The target is a type II toxin-antitoxin system HicA family toxin from Acidimicrobiales.

Target sequence: MSRRIPPATRRDLIKFLSARGWAGPMSGGNHEYMVKGTHRQVIPSDSEIAGPFLLRLLKQAGYTRDDWLNR

Starting nanobody, numbered sequentially along the chain: QVQLQESGGGLVQAGGSLRLSCAASGSSISDYDVDWDRQAPGKQRELVATISDKGKTNYADSVKGRFTISRDNAKNTVYLQMNSLKPEDTAVYYCNAMLIRDGLIEERYWGQGTQVTVSS

Here is the predicted structure of the unmutated complex.
Amino acid sequence: MSRRIPPATRRDLIKFLSARGWAGPMSGGNHEYMVKGTHRQVIPSDSEIAGPFLLRLLKQAGYTRDDWLNR
Amino acid sequence: QVQLQESGGGLVQAGGSLRLSCAASGSSISDYDVDWDRQAPGKQRELVATISDKGKTNYADSVKGRFTISRDNAKNTVYLQMNSLKPEDTAVYYCNAMLIRDGLIEERYWGQGTQVTVSS
Repeated sequence: MSRRIPPATRRDLIKFLSARGWAGPMSGGNHEYMVKGTHRQVIPSDSEIAGPFLLRLLKQAGYTRDDWLNR
Repeated sequence: QVQLQESGGGLVQAGGSLRLSCAASGSSISDYDVDWDRQAPGKQRELVATISDKGKTNYADSVKGRFTISRDNAKNTVYLQMNSLKPEDTAVYYCNAMLIRDGLIEERYWGQGTQVTVSS
């Protein structure tokens, strides 16, 4: 049984990525994003990120559920 | 699908100027965020400048005031005007385009790069 990711804030996501060497956020029109080398990660504009959507964002950045839960 | 082709690179003396073009084909680039990155020999690729689908720009500190990114959607092209060039600007310059939908990157494309060499 997989542990659920609870809702988190955009600030929590930024903090997670910054600790892992990502720079930003940078403005990108209606959204911001962070960068690491050639990788880009969209940062949602809403202050709260639902857990299922957060997992999709993390996977796009190359991270797993466990990477987040054990942060 | 979008294909990107950079052009406008070359050899230039320090203090000179170059204008790079990133020409898109296959589909319109108007909904894409476009970045210029560069990679100097022996160094990691770094972000130089960004332009959003709405025309909002960002610059690396090292190029602020010297470089200007712009877009011309009618010509399906993004430009990088590089003024007051320094030897440390020597690199291969790449453009890349991102389509962002619903908070996720849906598509991403890279050009093949164009060499810029700045002699002292």

All structures and outcomes here are computed predictions, untested by experiment.

The first variant is S52->L + R108->D. In the binder, S52 of CDR2 rests on target G28, while R108 of CDR3 hydrogen-bonds to the backbone of target T38 and lies near the like-charged target R40. Basically, the pair pushes predicted binding downward. L52 only grazes the target, and D108 makes no bond to T38. Losing these contacts may outweigh any relief from repulsion, and the starting design remains the current lead.

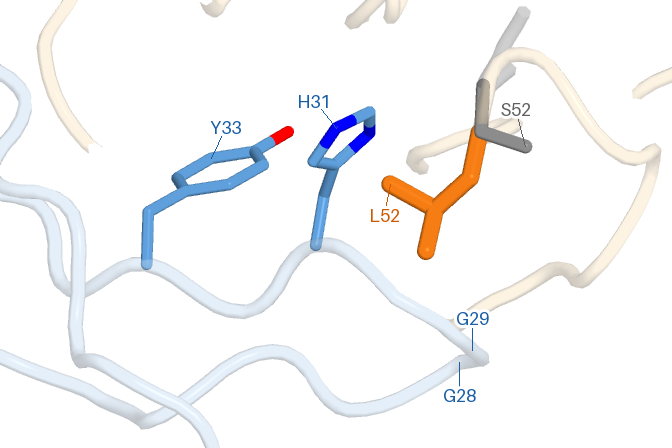
S52->L near target G28, G29, H31 and Y33, with the old side chain gray, the new one orange and target residues blue. Each close-up shows one of several predicted models, with close polar atoms joined by dashes; some don't hold up in repeat predictions, and the text doesn't count them.

Next comes N96->Q + L104->K, both in CDR3. N96 brushes target R40, and L104 packs against F53, R56, L57 and Q60 on a target helix. The modeled complex suggests that this variant binds far more loosely than the current lead. Q96 stays marginal, while K104 trades the packing for a positive charge near target R56, and binder I105 loses its backbone hydrogen bond to Q60. The disturbance at the helix is the likelier cause.

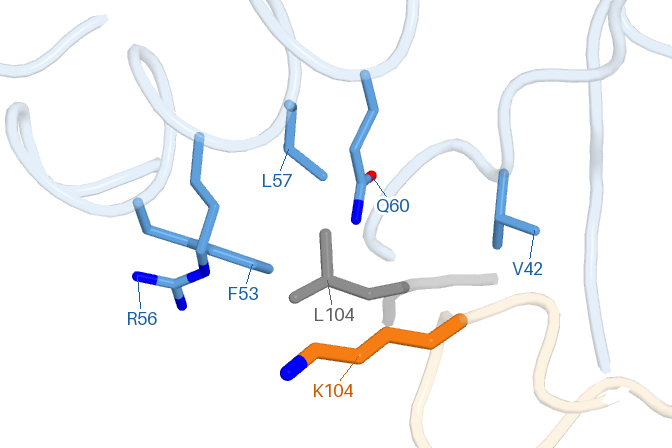
L104->K beside target F53, R56, L57 and Q60.

In I100->F + G103->L, two CDR3 residues grow. I100 lies against target H31 and V42, and G103 skims target V42, F53 and L57. Computed against the current lead, the outcome is negative for binding. L103 reaches target V42, P44 and F53, but F100 loses H31. The binder also loses the D35 hydrogen bond to target Y33 and the D37 salt bridge to target R40, so the added bulk may shift how it sits.

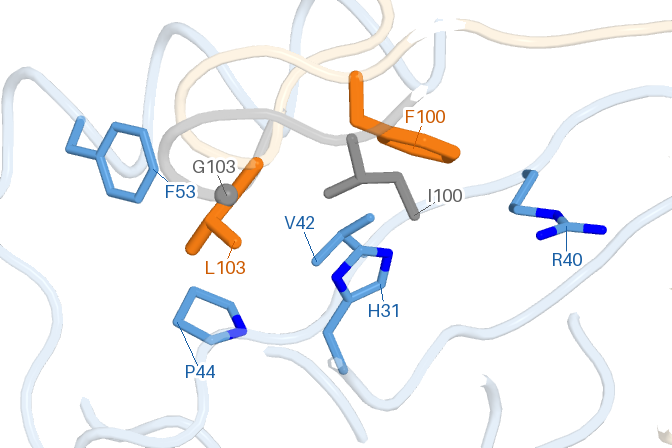
I100->F + G103->L among target H31, V42, P44 and F53.

S52->G + L104->T shrinks the side chains that meet target G28 and the target helix, respectively. In short, the replacements move predicted binding down. G52 and T104 make only glancing contact, and a new hydrogen bond from binder K56 to target S27 does not appear to compensate. Threonine is probably too short and polar to cover the surface that leucine does.

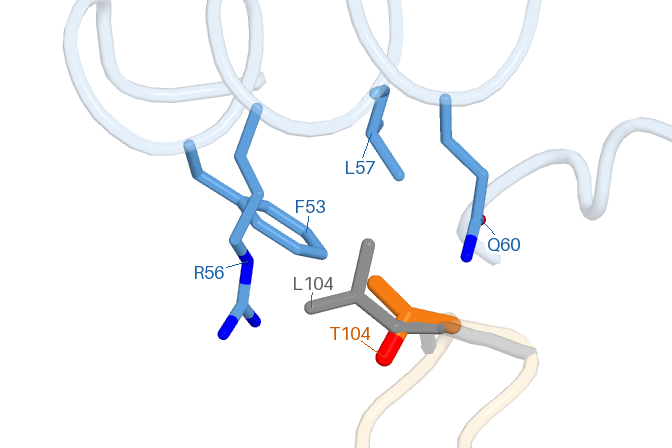
L104->T facing target F53, R56, L57 and Q60.

I105->T + R108->G alters CDR3. I105 packs against target R40 and Q60 and bonds to Q60 through its own backbone, while R108 holds the backbone of target T38. The model suggests that the pair loosens binding relative to the current lead. T105 keeps the backbone bond but not the packing, and G108 has no lasting contact. Either loss could explain the result.

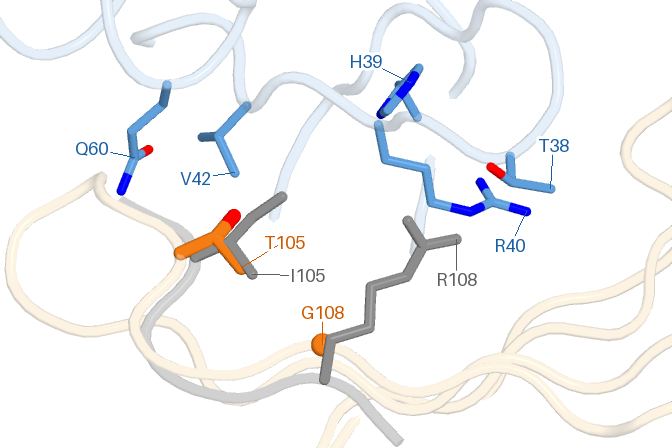
I105->T + R108->G with target T38, R40, V42 and Q60.

D102->E + L104->I makes two conservative replacements in CDR3, where D102 just reaches target F53 and L104 spans the target helix. The computed effect on binding is negative. E102 remains peripheral, and I104 packs against F53 and R56 but no longer L57 or Q60. Isoleucine branches closer to the backbone than leucine, which suggests that shape matters here as well as hydrophobicity.

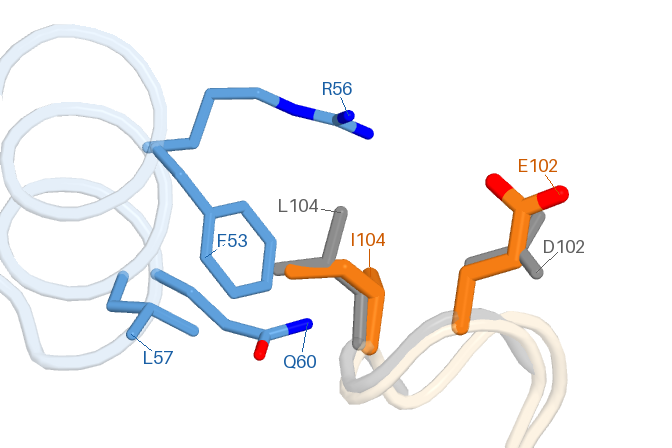
D102->E + L104->I near target F53, R56, L57 and Q60.

L104->F + R108->I replaces the leucine on the target helix and the arginine bonded to target T38. Basically, predicted binding goes nowhere. F104 covers the same helix residues as leucine, while I108 gives up the T38 bond and leans on target R40. An aromatic ring seems tolerable at 104, although opposing effects of the two replacements could be canceling. The starting design is kept.

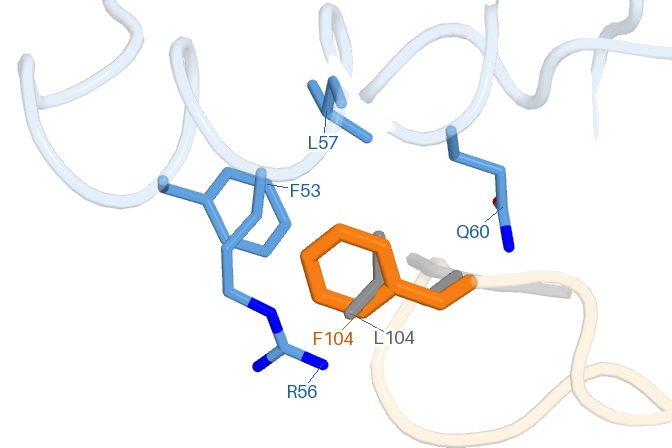
L104->F against target F53, R56, L57 and Q60.

R108->Q changes only the arginine that bonds to target T38 and sits near target R40. The modeled complex suggests that it tightens binding compared with the current lead. Q108 retains the hydrogen bond to the T38 backbone, and framework W110 of the binder now packs against R40. The likely reason is that neutral glutamine removes the repulsion while preserving the useful bond, which aspartate, glycine and isoleucine all gave up. This variant becomes the current lead.

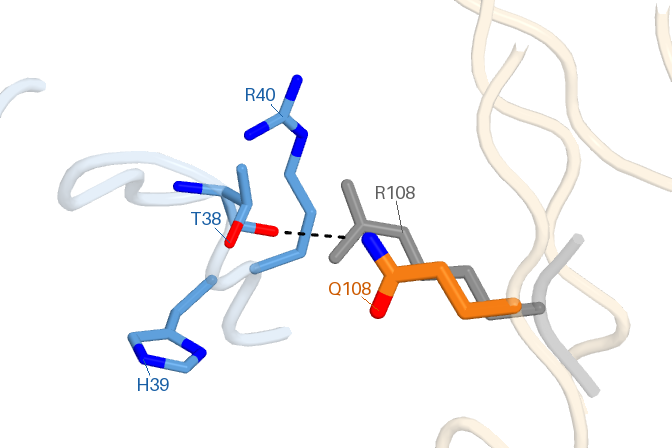
R108->Q beside target T38, H39 and R40.

With Q108 in place, the next variant is K56->I + L104->R. Binder K56, in CDR2, rests on target G29, and L104 on target F53, R56 and L57. Computed against the current lead, the outcome is flat for binding. R104 exchanges its packing for a like charge near R56, while I56 settles on target G28 and binder S52 bonds to the G28 backbone. Gains at this target loop may offset a cost at the helix. Neither replacement is kept.

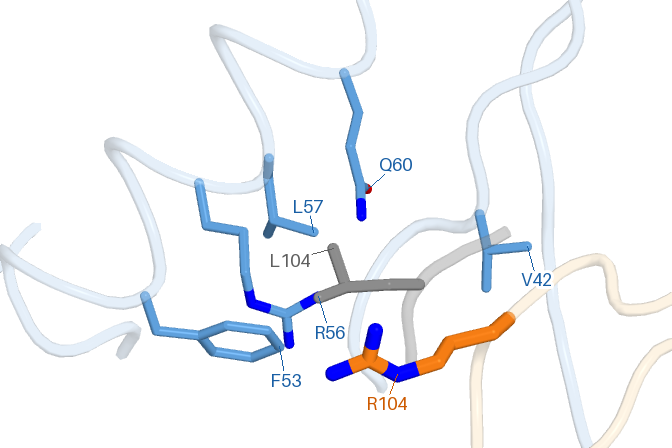
L104->R near target F53, R56, L57 and Q60.

K56->Y + M98->F introduces two aromatic rings, replacing the lysine on target G29 and a CDR3 methionine that lies against target Y33 and R40. Put simply, the pair pushes predicted binding upward. Y56 covers target G29 and N30, F98 keeps methionine's partners, and binder D35 gains packing and a hydrogen bond with target Y33. A flat ring plausibly suits the exposed backbone of a glycine-rich loop, and phenylalanine may offer Y33 and R40 a firmer surface. Their shares cannot be separated, and both join the current lead.

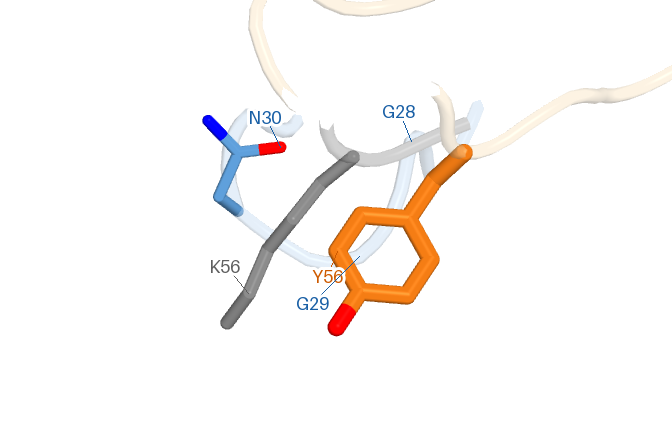
K56->Y along target G28, G29 and N30.

In D33->V + I105->V, the CDR1 aspartate being replaced touches and hydrogen-bonds to target H31, while I105 packs against target R40 and V42 and makes its backbone bond to Q60. The model points to tighter binding than in the current lead. V33 still rests on H31, and V105 keeps R40 and the Q60 bond. In CDR2, D53 now bonds to H31, while T50 bonds to target Y33 and packs against target M26. The benefit may come from this resettling of neighbors, and both valines are carried forward.

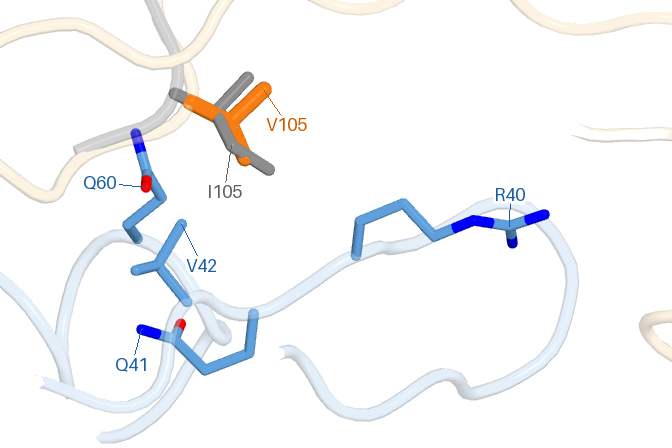
I105->V with target R40, Q41, V42 and Q60.

V33->N + Y56->K puts a polar residue in place of the valine on target H31 and restores lysine in place of the tyrosine on target G29. Compared with the current lead, the computed result is negative for binding. N33 finds no stable partner, K56 merely brushes target S27, and binder T50 loses its hold on target M26 and Y33. This fits a role for packing at binder positions 33 and 56, without showing which matters more.

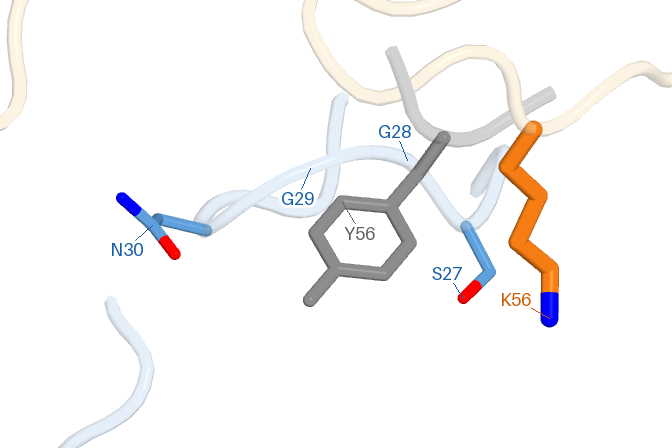
Y56->K beside target S27, G28, G29 and N30.

V105->T swaps a methyl group for a hydroxyl on the residue that packs against target R40 and bonds to target Q60. Basically, this sends predicted binding downward. T105 keeps both contacts and even adds a hydrogen bond to the R40 backbone, but packing is lost elsewhere, including that of binder L104 on target R56. A hydroxyl must shed water to enter an interface, and the new bond may not repay that cost.

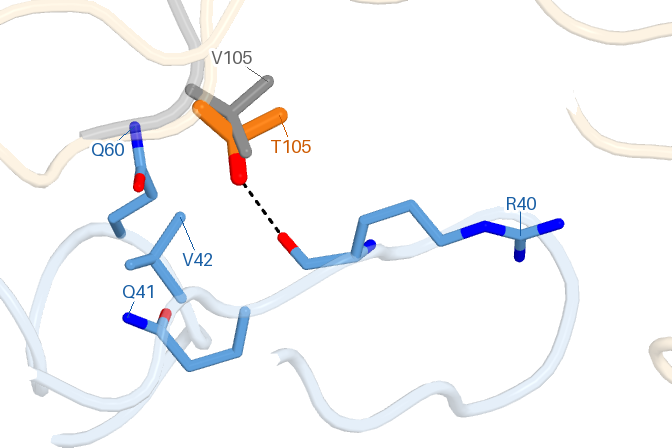
V105->T near target R40, Q41, V42 and Q60.

N58->R lengthens a CDR2 residue that lies on target M26 and hydrogen-bonds to the backbone of target S27. The modeled complex suggests essentially unchanged binding. R58 packs against M26 and G28 but lacks the S27 bond, and binder T50 slips off M26. It looks like an even trade, and the current lead keeps N58.

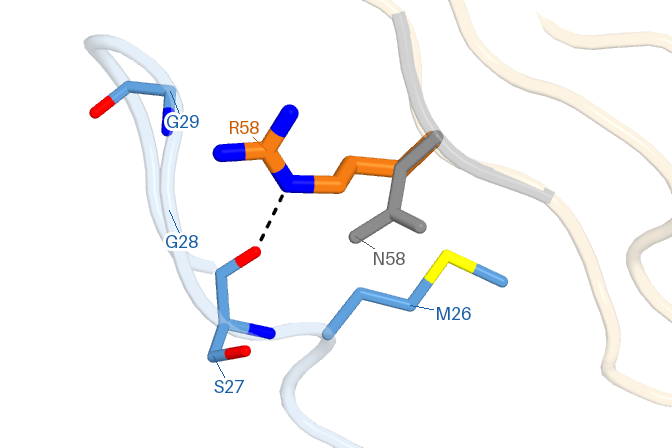
N58->R along target M26, S27, G28 and G29.

N58->R + G103->D pairs that replacement at target M26 and S27 with one at the glycine that skims target V42, F53 and L57. The computed outcome for binding is flat against the current lead. R58 bonds to the M26 backbone and D103 packs against target V42, P44 and F53, but binder L104 loses target R56 and L57. New contacts at 103 seem to come at its neighbor's expense, and the variant is set aside.

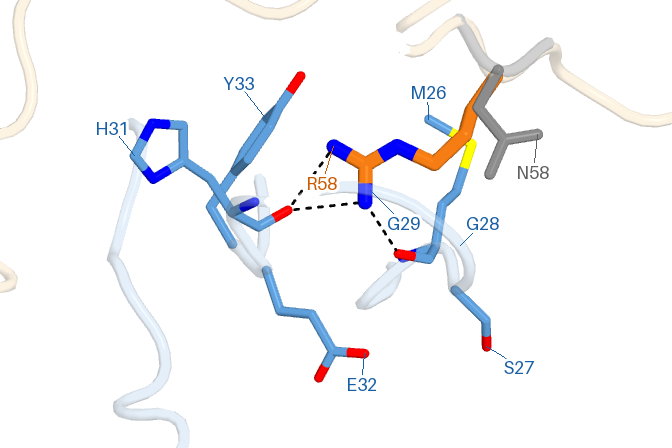
N58->R with target M26, S27, G28 and Y33.

V33->P + K54->S changes the CDR1 valine on target H31 and a CDR2 lysine resting on target N30. In short, predicted binding falls steeply. P33 has no persistent contact, and S54 only grazes target G29. Hydrogen bonds also vanish from binder S52 and D53 to N30, and from T50 to target Y33. Proline's constrained backbone, the loss of lysine's packing, or both may unsettle this network.

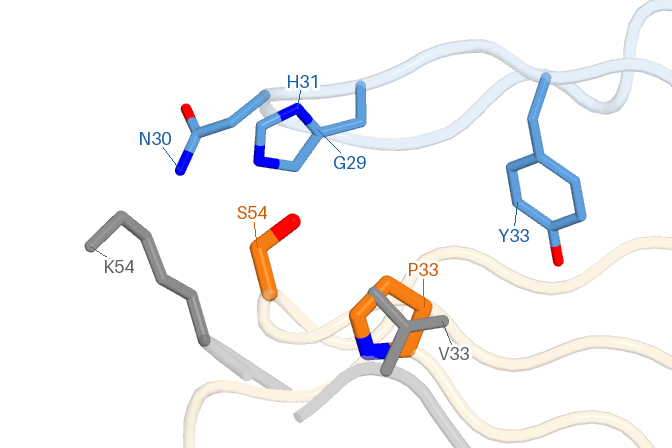
V33->P + K54->S among target G29, N30, H31 and Y33.

G103->S + L104->R replaces adjacent CDR3 residues, the glycine that lightly touches the target helix and the leucine that packs across it. The model suggests much looser binding than in the current lead. S103 stays marginal, while R104 loses the packing and brings its charge near target R56. Arginine probably costs predicted binding here, and the earlier level result with it may have depended on the accompanying K56->I or on the different lead.

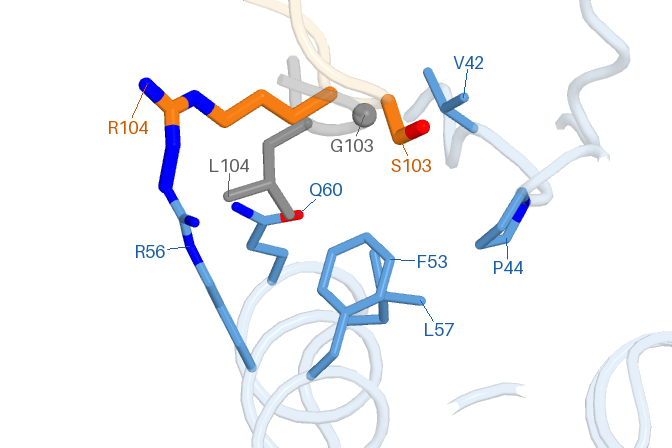
G103->S + L104->R near target V42, F53, R56, L57 and Q60.

F98->W enlarges the CDR3 ring that lies against target Y33 and R40. Computed against the current lead, the outcome is flat for binding. W98 keeps both partners. Binder V33 and T50 gain packing on target Y33, but binder D35 loses its packing and hydrogen bond there, and V33 leaves target H31. The site appears to make room for the larger ring by exchanging some contacts for others, and the current lead keeps F98.

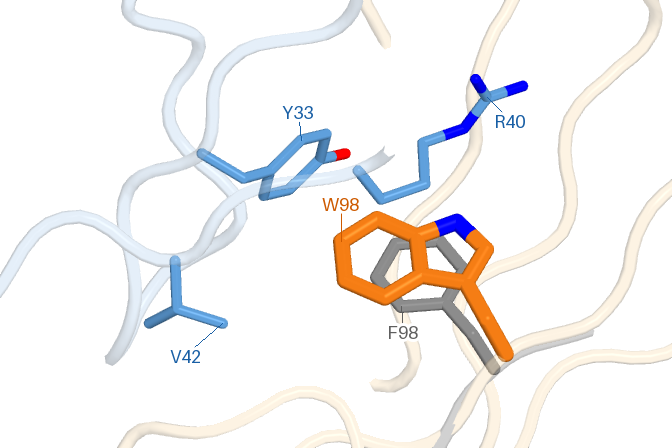
F98->W against target Y33, R40 and V42.

L104->E + Q108->A replaces the leucine on the target helix and the glutamine bonded to the target T38 backbone. Basically, the pair pushes predicted binding sharply downward. E104 forms a salt bridge with target R56 and a hydrogen bond to target Q60, but no longer packs against L57. A108 has no consistent partner, and binder V105 loses its backbone bond to Q60. Complementary charge apparently cannot make up for these losses, though either replacement may be responsible.

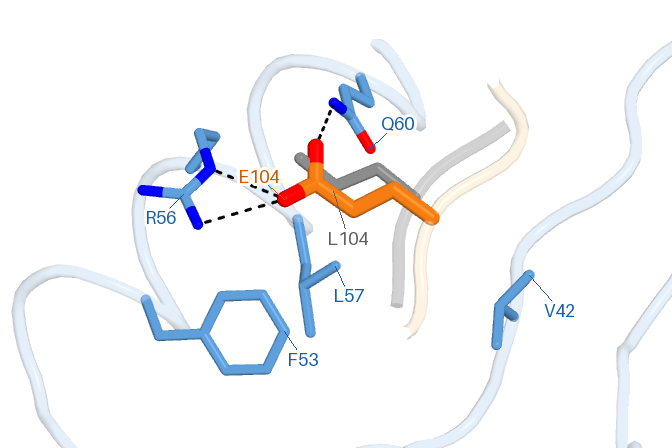
L104->E facing target F53, R56, L57 and Q60.

The best design overall carries D33->V + K56->Y + M98->F + I105->V + R108->Q. It is predicted to bind far better than the starting nanobody, and its interface is modeled with confidence.

Final sequence: QVQLQESGGGLVQAGGSLRLSCAASGSSISDYVVDWDRQAPGKQRELVATISDKGYTNYADSVKGRFTISRDNAKNTVYLQMNSLKPEDTAVYYCNAFLIRDGLVEEQYWGQGTQVTVSS

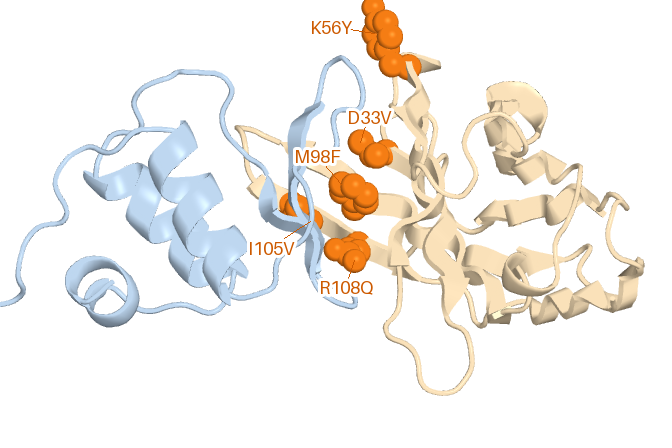
The whole final complex, with the target pale blue, the binder pale orange and the side chains that differ from the start as orange spheres.

Against this target, the predictions favor a binder whose CDR3 lays a well-fitting hydrophobic side chain across target F53, R56, L57 and Q60. Leucine at binder position 104 does this, and phenylalanine seems tolerable. Beside it, they favor a nonpolar residue such as valine at 105, packing against target R40 while its backbone bonds to Q60. Target R40 is also met by salt bridges from binder D35 and D37 and by the rings of W110 and F98, the last of which covers target Y33 as well and can be tryptophan with little predicted change. At binder position 108, the preference is for neutral glutamine, which bonds to the target T38 backbone without repelling R40.

Along the target stretch from M26 to Y33, the predictions favor a mix of packing and hydrogen bonds. Binder V33 and I100 rest on target H31, Y56 on G29, K54 on N30, and L47 on M26, while the polar binder residues T50, S52, D53 and N58 bond to target Y33, N30, H31 and the S27 backbone.

The predictions argue against a charged or short polar side chain at binder position 104, threonine at 105, and either a positive charge or loss of the T38 bond at 108. They also disfavor proline or asparagine at 33 and added bulk at 100 and 103 together, though most of these warnings rest on paired replacements. A new hydrogen bond or salt bridge is not enough to improve predicted binding when established packing is lost along with it.